# Edits to a nanobody directed at peptide methionine sulfoxide reductase

The target was peptide methionine sulfoxide reductase from Bacteroidota.

Target sequence: MTLLKTIQNFPLGYSEVQYKNAKYGVIKREFNQGKSYKIYASELGGNNFISLNYYCTSQQELLKPCEMPTEKVIHFLKHCKMI

Starting nanobody, numbered sequentially along the chain: EVQLLESGGGLVQPGGSLRLSCAASGFTFSSSEMSWVRQAPGKGPEWVSGISSSGSYTYYADSVQGRFTISRDNSKNTLYLQMNSLRAEDTAVYYCARTSGVIRIIRGELYYFDSRGQGTLVTVSS

Modelled complex:
């Protein structure tokens, strides 16, 4: 599944995923009439956190990690499983 | 111009250790997230490890966790990778790379390094 498909598959608002050995509560918010998203995942029962912005321009797709390592965000998106 | 010069590669036996260095110039090293990426013969690039601009946050691929240690010295503009307990599958060309701070997705592929060096070869063999 591509990263774009993973991002598109999150429902707007709240959802939950399994990632590694923990559940994460995920909040997806839409901006710019559906061309941009904020995705924000908090570990349930823990302190871990994933935050990113997604932008779709006419020429490219961009993900911007929000104050965290790029590979942390990529790993989460590639390996999380919707519950 | 951005320059990244890797060194410290060589031939080593399984279980051995090597320390890689990357000399950086042409940009503000202390403001950049840095990574090590490796490419084994006949395979695509594999991200190995990353470190925040201050050095306070480090991250590792599962395949090297517990064996490799990334570090940096911002006063010397140098990135390091300490590799312990080396295995045959660690054989690769190792590249020092600057992370761009955004991930571009082009035809399903991810591009998040804006610069890398020419690499240093690590061979783990009996």
């Amino acid at each position: 599944m591509t990263l774009l498909k993973t991002i598109q598959n999150f429902p707007l608002g709240y959802s939950e995923v399994q990632y590694k050995n923990a559940k994460y509560g995920v909040i997806k918010r839409e901006f710019n009439q559906g061309k941009s998203y904020k995705i924000y995942a908090s570990e349930l029962g823990g302190n871990n956190f994933i935050s990113l912005n997604y932008y779709c321009t006419s020429q490219q797709e961009l993900l911007k990690p929000c104050e965290m390592p790029t590979e942390k965000v990529i790993h989460f998106l590639k390996h999380c499983k919707m519950i | 111009e951005v320059q990244l010069l890797e060194s410290g590669g060589g031939l080593v036996q399984p279980g051995g250790s090597l320390r890689l260095s990357c000399a950086a110039s042409g940009f503000t090293f202390s403001s950049s997230e840095m990574s090590w990426v490796r490419q084994a013969p006949g395979k695509g690039p594999e991200w190995v490890s990353g470190i925040s601009s201050s050095g306070s946050y480090t991250y590792y691929a599962d395949s090297v966790q517990g064996r490799f240690t990334i570090s940096r010295d911002n006063s010397k503009n140098t990135l390091y990778l300490q590799m312990n307990s080396l295995r045959a599958e660690d054989t690769a060309v190792y590249y020092c790379a600057r992370t761009s701070g955004v991930i571009r997705i082009i035809r399903g592929e991810l591009y998040y390094f804006d610069s890398r060096g020419q690499g240093t070869l690590v061979t783990v063999s009996s």

All structures and binding outcomes described here were computed, and none was measured experimentally.

## The target strand and adjoining surface

The first design introduced Arg104Asp into the binder's CDR3, where the arginine lay against target Leu62. Once this edit was made, the predicted interaction weakened. No reliable binding geometry emerged, but the short, charged aspartate plausibly covered the leucine less well than the long aliphatic stem of arginine.

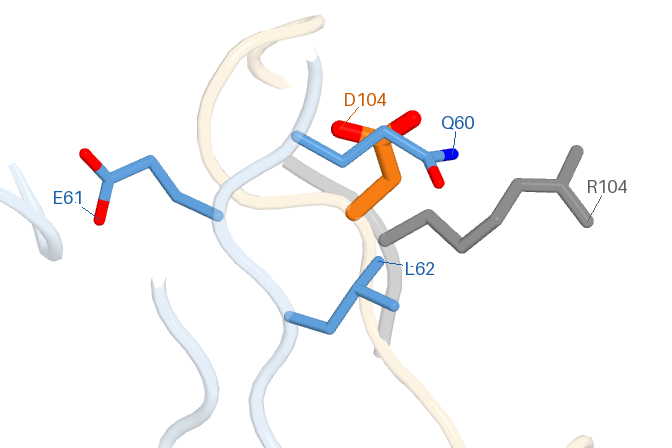
Arg104Asp beside target Gln60, Glu61 and Leu62, with the old side chain in gray, the new one in orange and target residues in blue. These views use one predicted model apiece and draw its polar contacts as dashes; the text counts only contacts that most of the models share.

The next design combined Glu33Ser, Tyr57Leu, Arg104Tyr and Tyr112Arg. Binder Glu33 and Tyr57 had touched target Pro69, with Glu33 also hydrogen bonding to the Thr70 backbone. Arg104 had met target Leu62, while Tyr112 had contacted target Thr70 and Ile74 and hydrogen bonded to Glu71. This binder was a weaker predicted hit than the parent sequence. Its placement was uncertain, and the loss could not be assigned to any single edit.

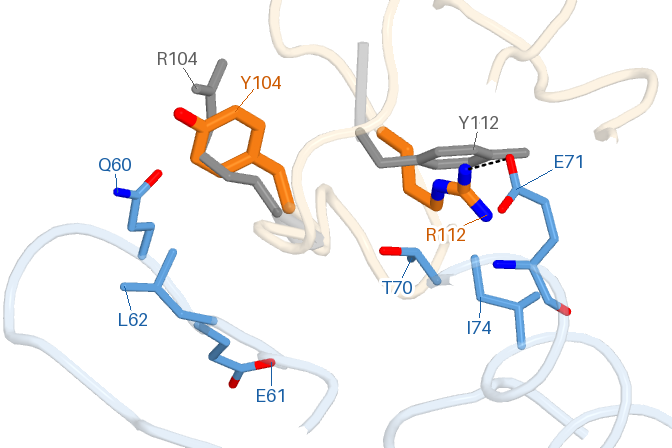
Arg104Tyr and Tyr112Arg with target Gln60, Glu61, Leu62, Thr70, Glu71 and Ile74.

Ile103Met altered a CDR3 residue that formed a backbone hydrogen bond with target Leu63 and nestled among Leu63, Pro65, Thr70 and Ile74. Its effect on predicted binding, judged against the parent sequence, was a reduction. The methionine's contacts could not be established, but this largely nonpolar patch between strand and helix may prefer a compact, branched side chain to a flexible one.

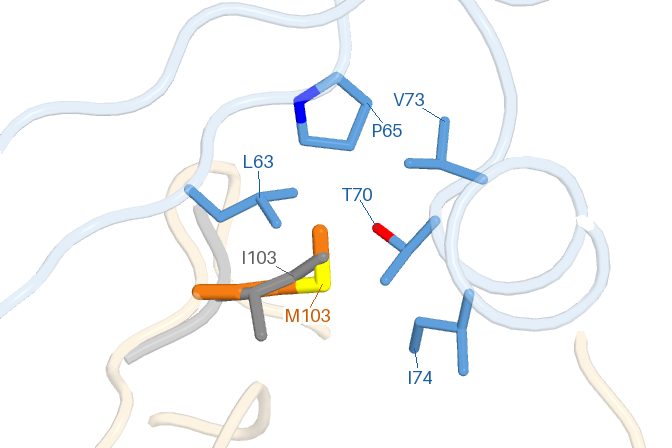
Ile103Met among target Leu63, Pro65, Thr70, Val73 and Ile74.

Arg104Phe placed an aromatic ring where the binder's arginine had rested on target Leu62. For modelled binding, the edit was harmful, and it yielded no dependable complex. Since aspartate had also fared worse, arginine's reach or positive charge may have mattered more than hydrophobicity.

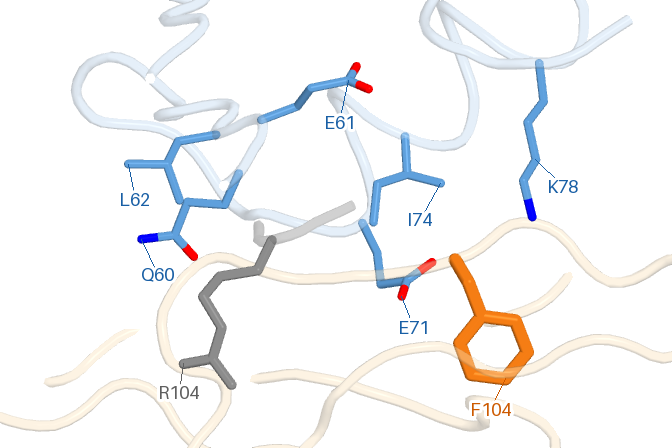
Arg104Phe, overlaid on the parent's pose, with target residues including Gln60, Glu61 and Leu62.

Thr58Met, Thr99Ser, Val102Ile and Leu110Pro were made together. Binder Thr58 had no persistent partner, whereas Thr99 touched target Thr70, Val102 touched target Lys64, and Leu110 touched target Leu3 and Ile74. Predicted affinity was compromised, and the binding mode was unresolved. Proline might have distorted CDR3 or removed a hydrophobic contact, although its effect was not isolated.

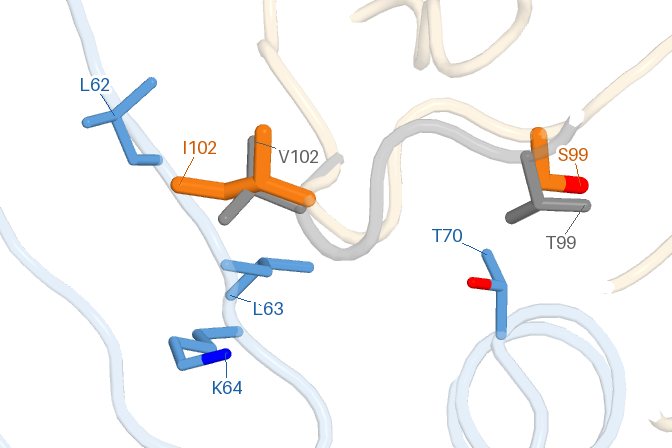
Val102Ile and Thr99Ser with target Leu62, Leu63, Lys64 and Thr70.

## The target loop and its flanks

Ser52Tyr enlarged a CDR2 residue that had made no consistent contact with the target. With the tyrosine introduced, the predicted interaction strengthened, and the edit was carried forward. Tyr52 lay against target Met68 and Pro69 and hydrogen bonded to the backbone of Glu67. Its ring probably bridged a gap to the target loop that serine was too short to span.

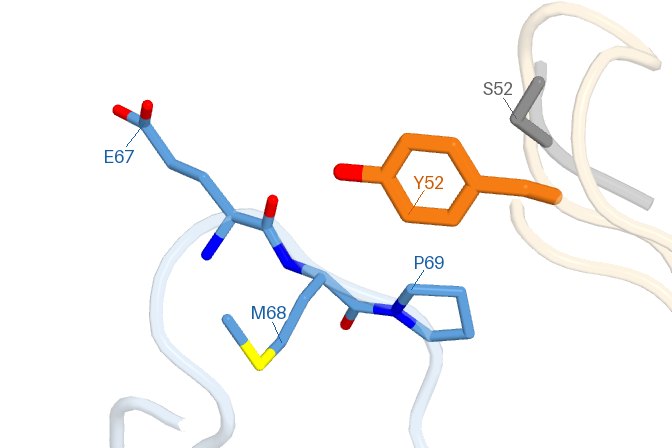
Ser52Tyr beside target Glu67, Met68 and Pro69.

Ile105Thr changed a CDR3 residue whose backbone was hydrogen bonded to that of target Glu61. The resulting binder was a far weaker predicted hit than the parent sequence and could not be positioned reliably. Threonine can make the same backbone bond, so that contact alone did not explain the loss. Isoleucine's nonpolar bulk may have shielded the pairing or supported the shape of CDR3.

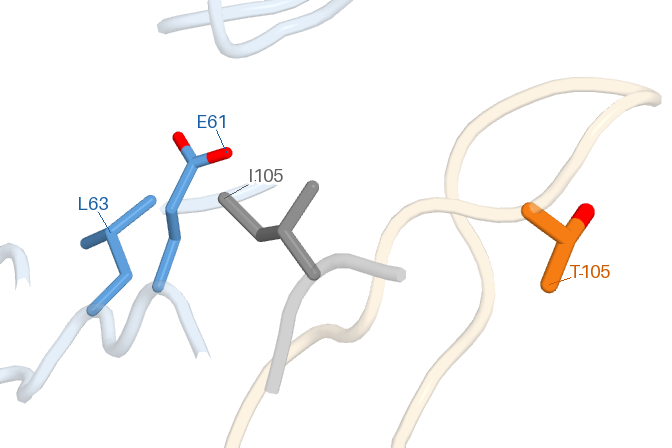
Ile105Thr, overlaid on the parent's pose, with target Glu61 and Leu63.

Another design combined Gly101Thr, Val102Glu, Phe113Tyr and Asp114Glu in CDR3. Gly101 had grazed target Lys64 and Pro65, Val102 had leaned on target Leu62, and the other two had no lasting contacts. The computed effect was a reduction in binding, with no trustworthy geometry. Placing a charge beside Leu62 was one possible cause, but the four edits could not be separated.

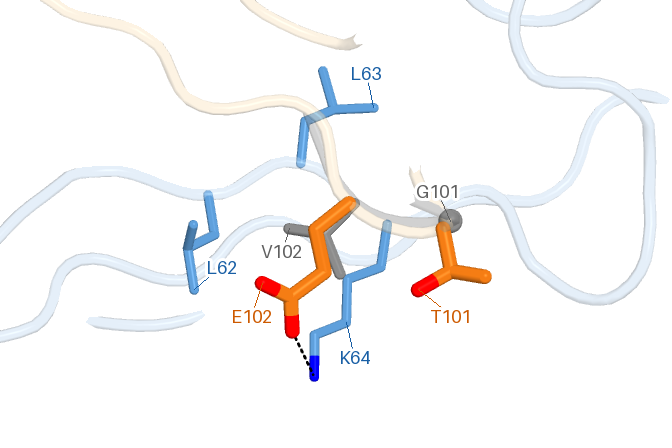
Val102Glu and Gly101Thr near target Leu62, Leu63 and Lys64.

Tyr112Trp replaced the CDR3 tyrosine that lay across target Thr70, Glu71 and Ile74 and hydrogen bonded to Glu71. For predicted binding, this edit was detrimental. The new contacts remained uncertain, but the bulky indole may have fitted the helix poorly or misdirected its hydrogen bond donor.

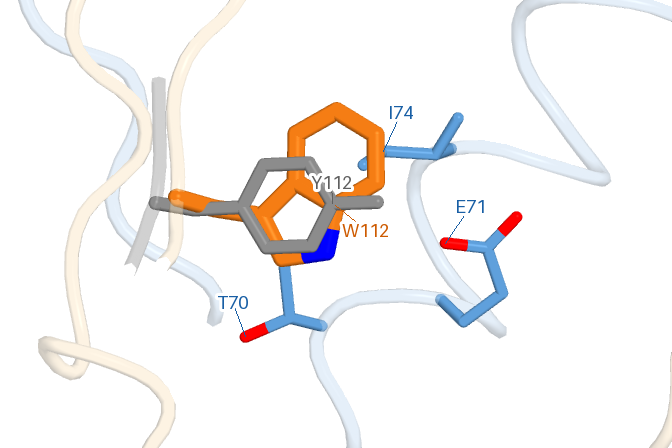
Tyr112Trp against target Thr70, Glu71 and Ile74.

Glu33Ala truncated the CDR1 glutamate, which touched target Pro69 and hydrogen bonded to both the backbone and side chain of Thr70. Expected affinity was severely compromised, and no convincing complex was obtained. A carboxylate can accept hydrogen bonds from the exposed backbone amides at the start of a helix, and alanine probably forfeited such an anchor.

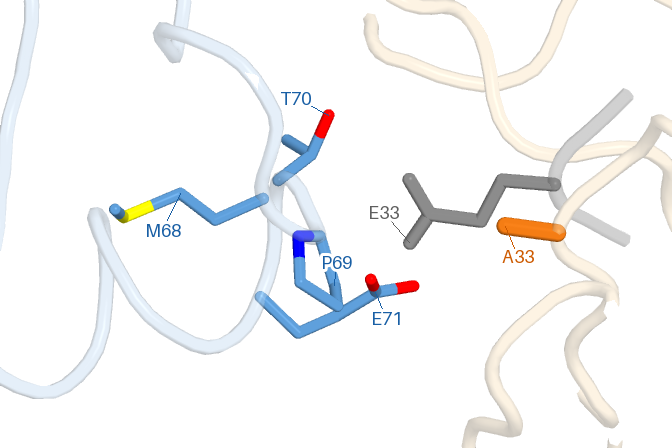
Glu33Ala with target Met68, Pro69, Thr70 and Glu71.

## The target helix and neighbouring strand

Tyr59Phe removed the hydroxyl from a CDR2 ring that contacted target Pro69 and Glu71. Once it was introduced, the modelled interaction strengthened, and this design became the parent sequence. Phe59 kept both contacts and reached target Lys72, while binder framework residue Trp47 gained a hydrogen bond to Glu71. Losing the hydroxyl may have let this edge of the binder settle against the helix.

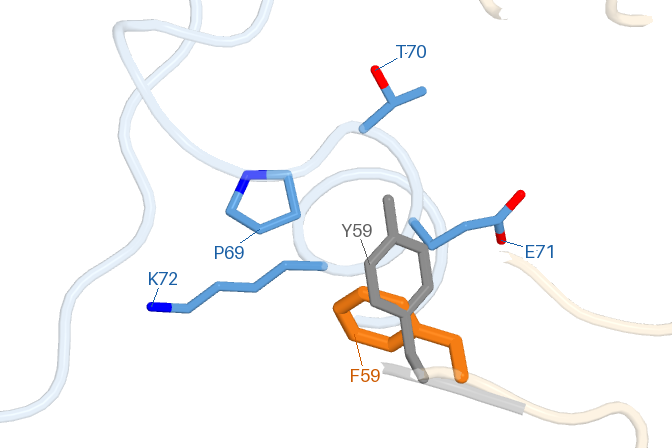
Tyr59Phe beside target Pro69, Thr70, Glu71 and Lys72.

Phe59Asn then exchanged that ring, which met target Pro69, Glu71 and Lys72, for a small amide. This binder was a stronger predicted hit than the parent sequence and replaced it. Asn59 only brushed target Glu71 and His75, but binder Tyr57 gained contact with Lys72. The asparagine's own contacts did not explain the gain, which may have arisen through the neighbouring tyrosine.

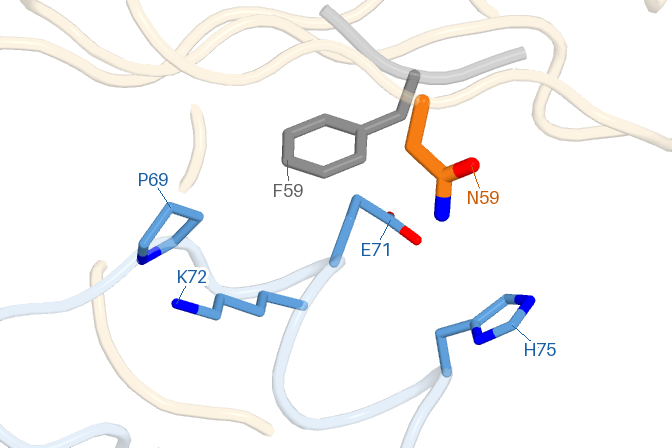
Phe59Asn with target Pro69, Glu71, Lys72 and His75.

Tyr112Lys substituted the binder tyrosine that still covered target Thr70 and Ile74 and hydrogen bonded to Glu71. The effect on predicted binding was roughly neutral, and the parent sequence was retained. Lys112 formed a salt bridge with target Glu71 and still touched Ile74. Elsewhere, binder Ile105 gained contact with target Glu61, and binder Ile103 lost contact with target Pro65. The charge pair apparently offset the missing ring.

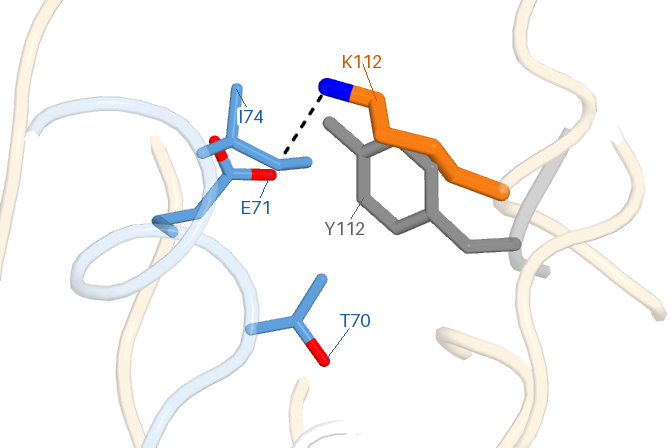
Tyr112Lys against target Thr70, Glu71 and Ile74.

Tyr57Glu put an acid in place of the CDR2 ring that spanned target Pro69, Glu71 and Lys72. For computed binding, the edit was harmful, and it was not kept. Glu57 still touched Pro69 and formed a salt bridge with Lys72, but it no longer met Glu71, which also lost its hydrogen bond to binder Trp47. The new charge pair seemingly could not repay those losses.

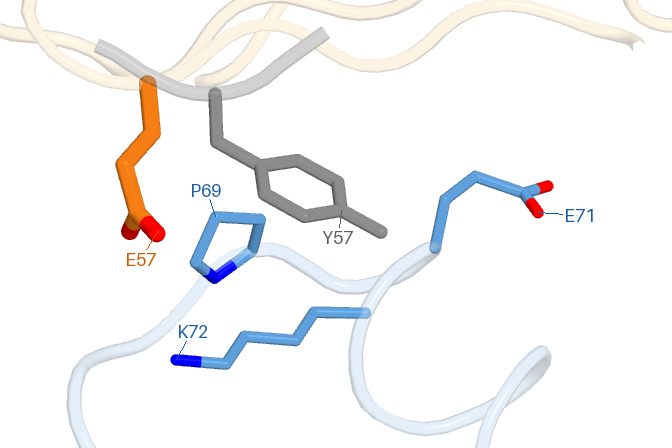
Tyr57Glu near target Pro69, Glu71 and Lys72.

Tyr57Glu was next combined with Asn59Phe, Gly101Asn and Arg107Asn. In the parent sequence, Tyr57 covered target Pro69, Glu71 and Lys72, and Asn59 lightly touched target Glu71 and His75. Gly101 skimmed target Lys64 and Pro65, and Arg107 had no regular partner. Predicted affinity improved, and all four edits were carried forward.

Glu57 now touched only target Pro69, while Phe59 covered Pro69, Glu71 and Lys72. Asn101 made glancing contact with target Leu63, Lys64, Pro65 and Thr70, and Asn107 remained unengaged. Binder Ser100 gained a backbone hydrogen bond to target Thr70, whose side chain lost its bond to binder Glu33. Phe59 may have taken over the role of Tyr57, but no single edit could be credited.

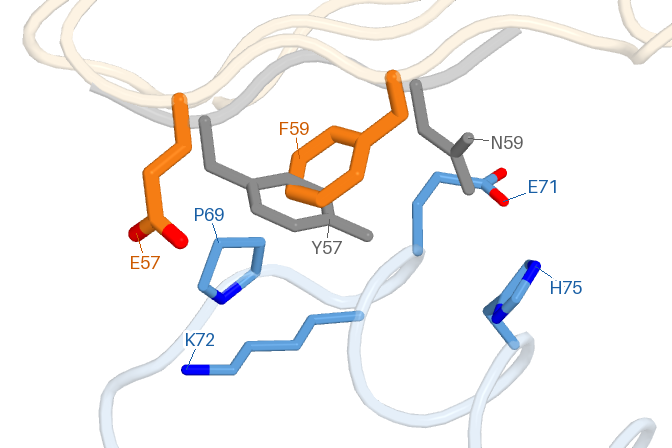
Tyr57Glu and Asn59Phe with target Pro69, Glu71, Lys72 and His75.

Val102Ala shortened a CDR3 side chain that rested on target Leu62 and Lys64. With this edit, the predicted interaction weakened sharply, and the parent sequence was kept. Ala102 reached only Lys64, suggesting that valine's branched methyl groups had provided important hydrophobic cover for Leu62.

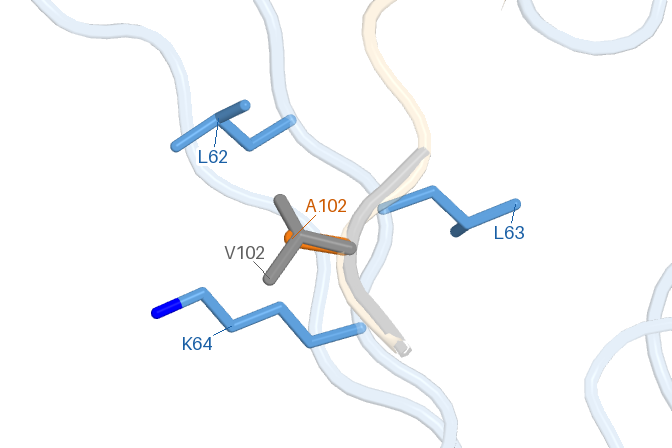
Val102Ala beside target Leu62, Leu63 and Lys64.

## The interface as a whole

The best design carried Ser52Tyr, Tyr57Glu, Tyr59Phe, Gly101Asn and Arg107Asn, and its predicted binding was far better than that of the starting nanobody.

Final sequence: EVQLLESGGGLVQPGGSLRLSCAASGFTFSSSEMSWVRQAPGKGPEWVSGIYSSGSETFYADSVQGRFTISRDNSKNTLYLQMNSLRAEDTAVYYCARTSNVIRIINGELYYFDSRGQGTLVTVSS

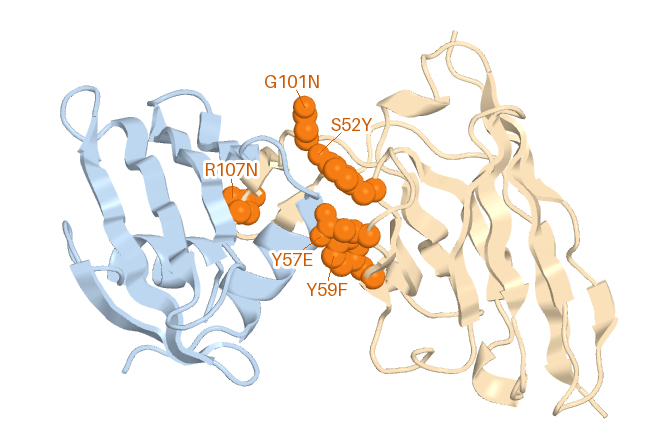
The final complex, with the target in pale blue, the binder in pale orange and side chains that differ from the start as orange spheres.

Along the target strand, the predictions favored a CDR3 that paired its backbone with target Glu61 and Leu63 and carried branched, nonpolar side chains at Val102, Ile103 and Ile105. Alanine at 102 and threonine at 105 were especially costly, and methionine at 103 was also unfavorable. At binder position 104, arginine was preferred to aspartate or phenylalanine.

At the target loop and helix, the predictions favored binder Glu33 as a hydrogen bond acceptor at target Thr70, and Tyr52 as a cover for target Met68 and Pro69. Binder position 112 accepted tyrosine or lysine, each able to bond with target Glu71 while touching Ile74. An aromatic ring at either 57 or 59 appeared sufficient to cover target Pro69, Glu71 and Lys72. The changes to avoid here were truncating Glu33, placing tryptophan at 112, and leaving both 57 and 59 without a ring, even in exchange for a salt bridge.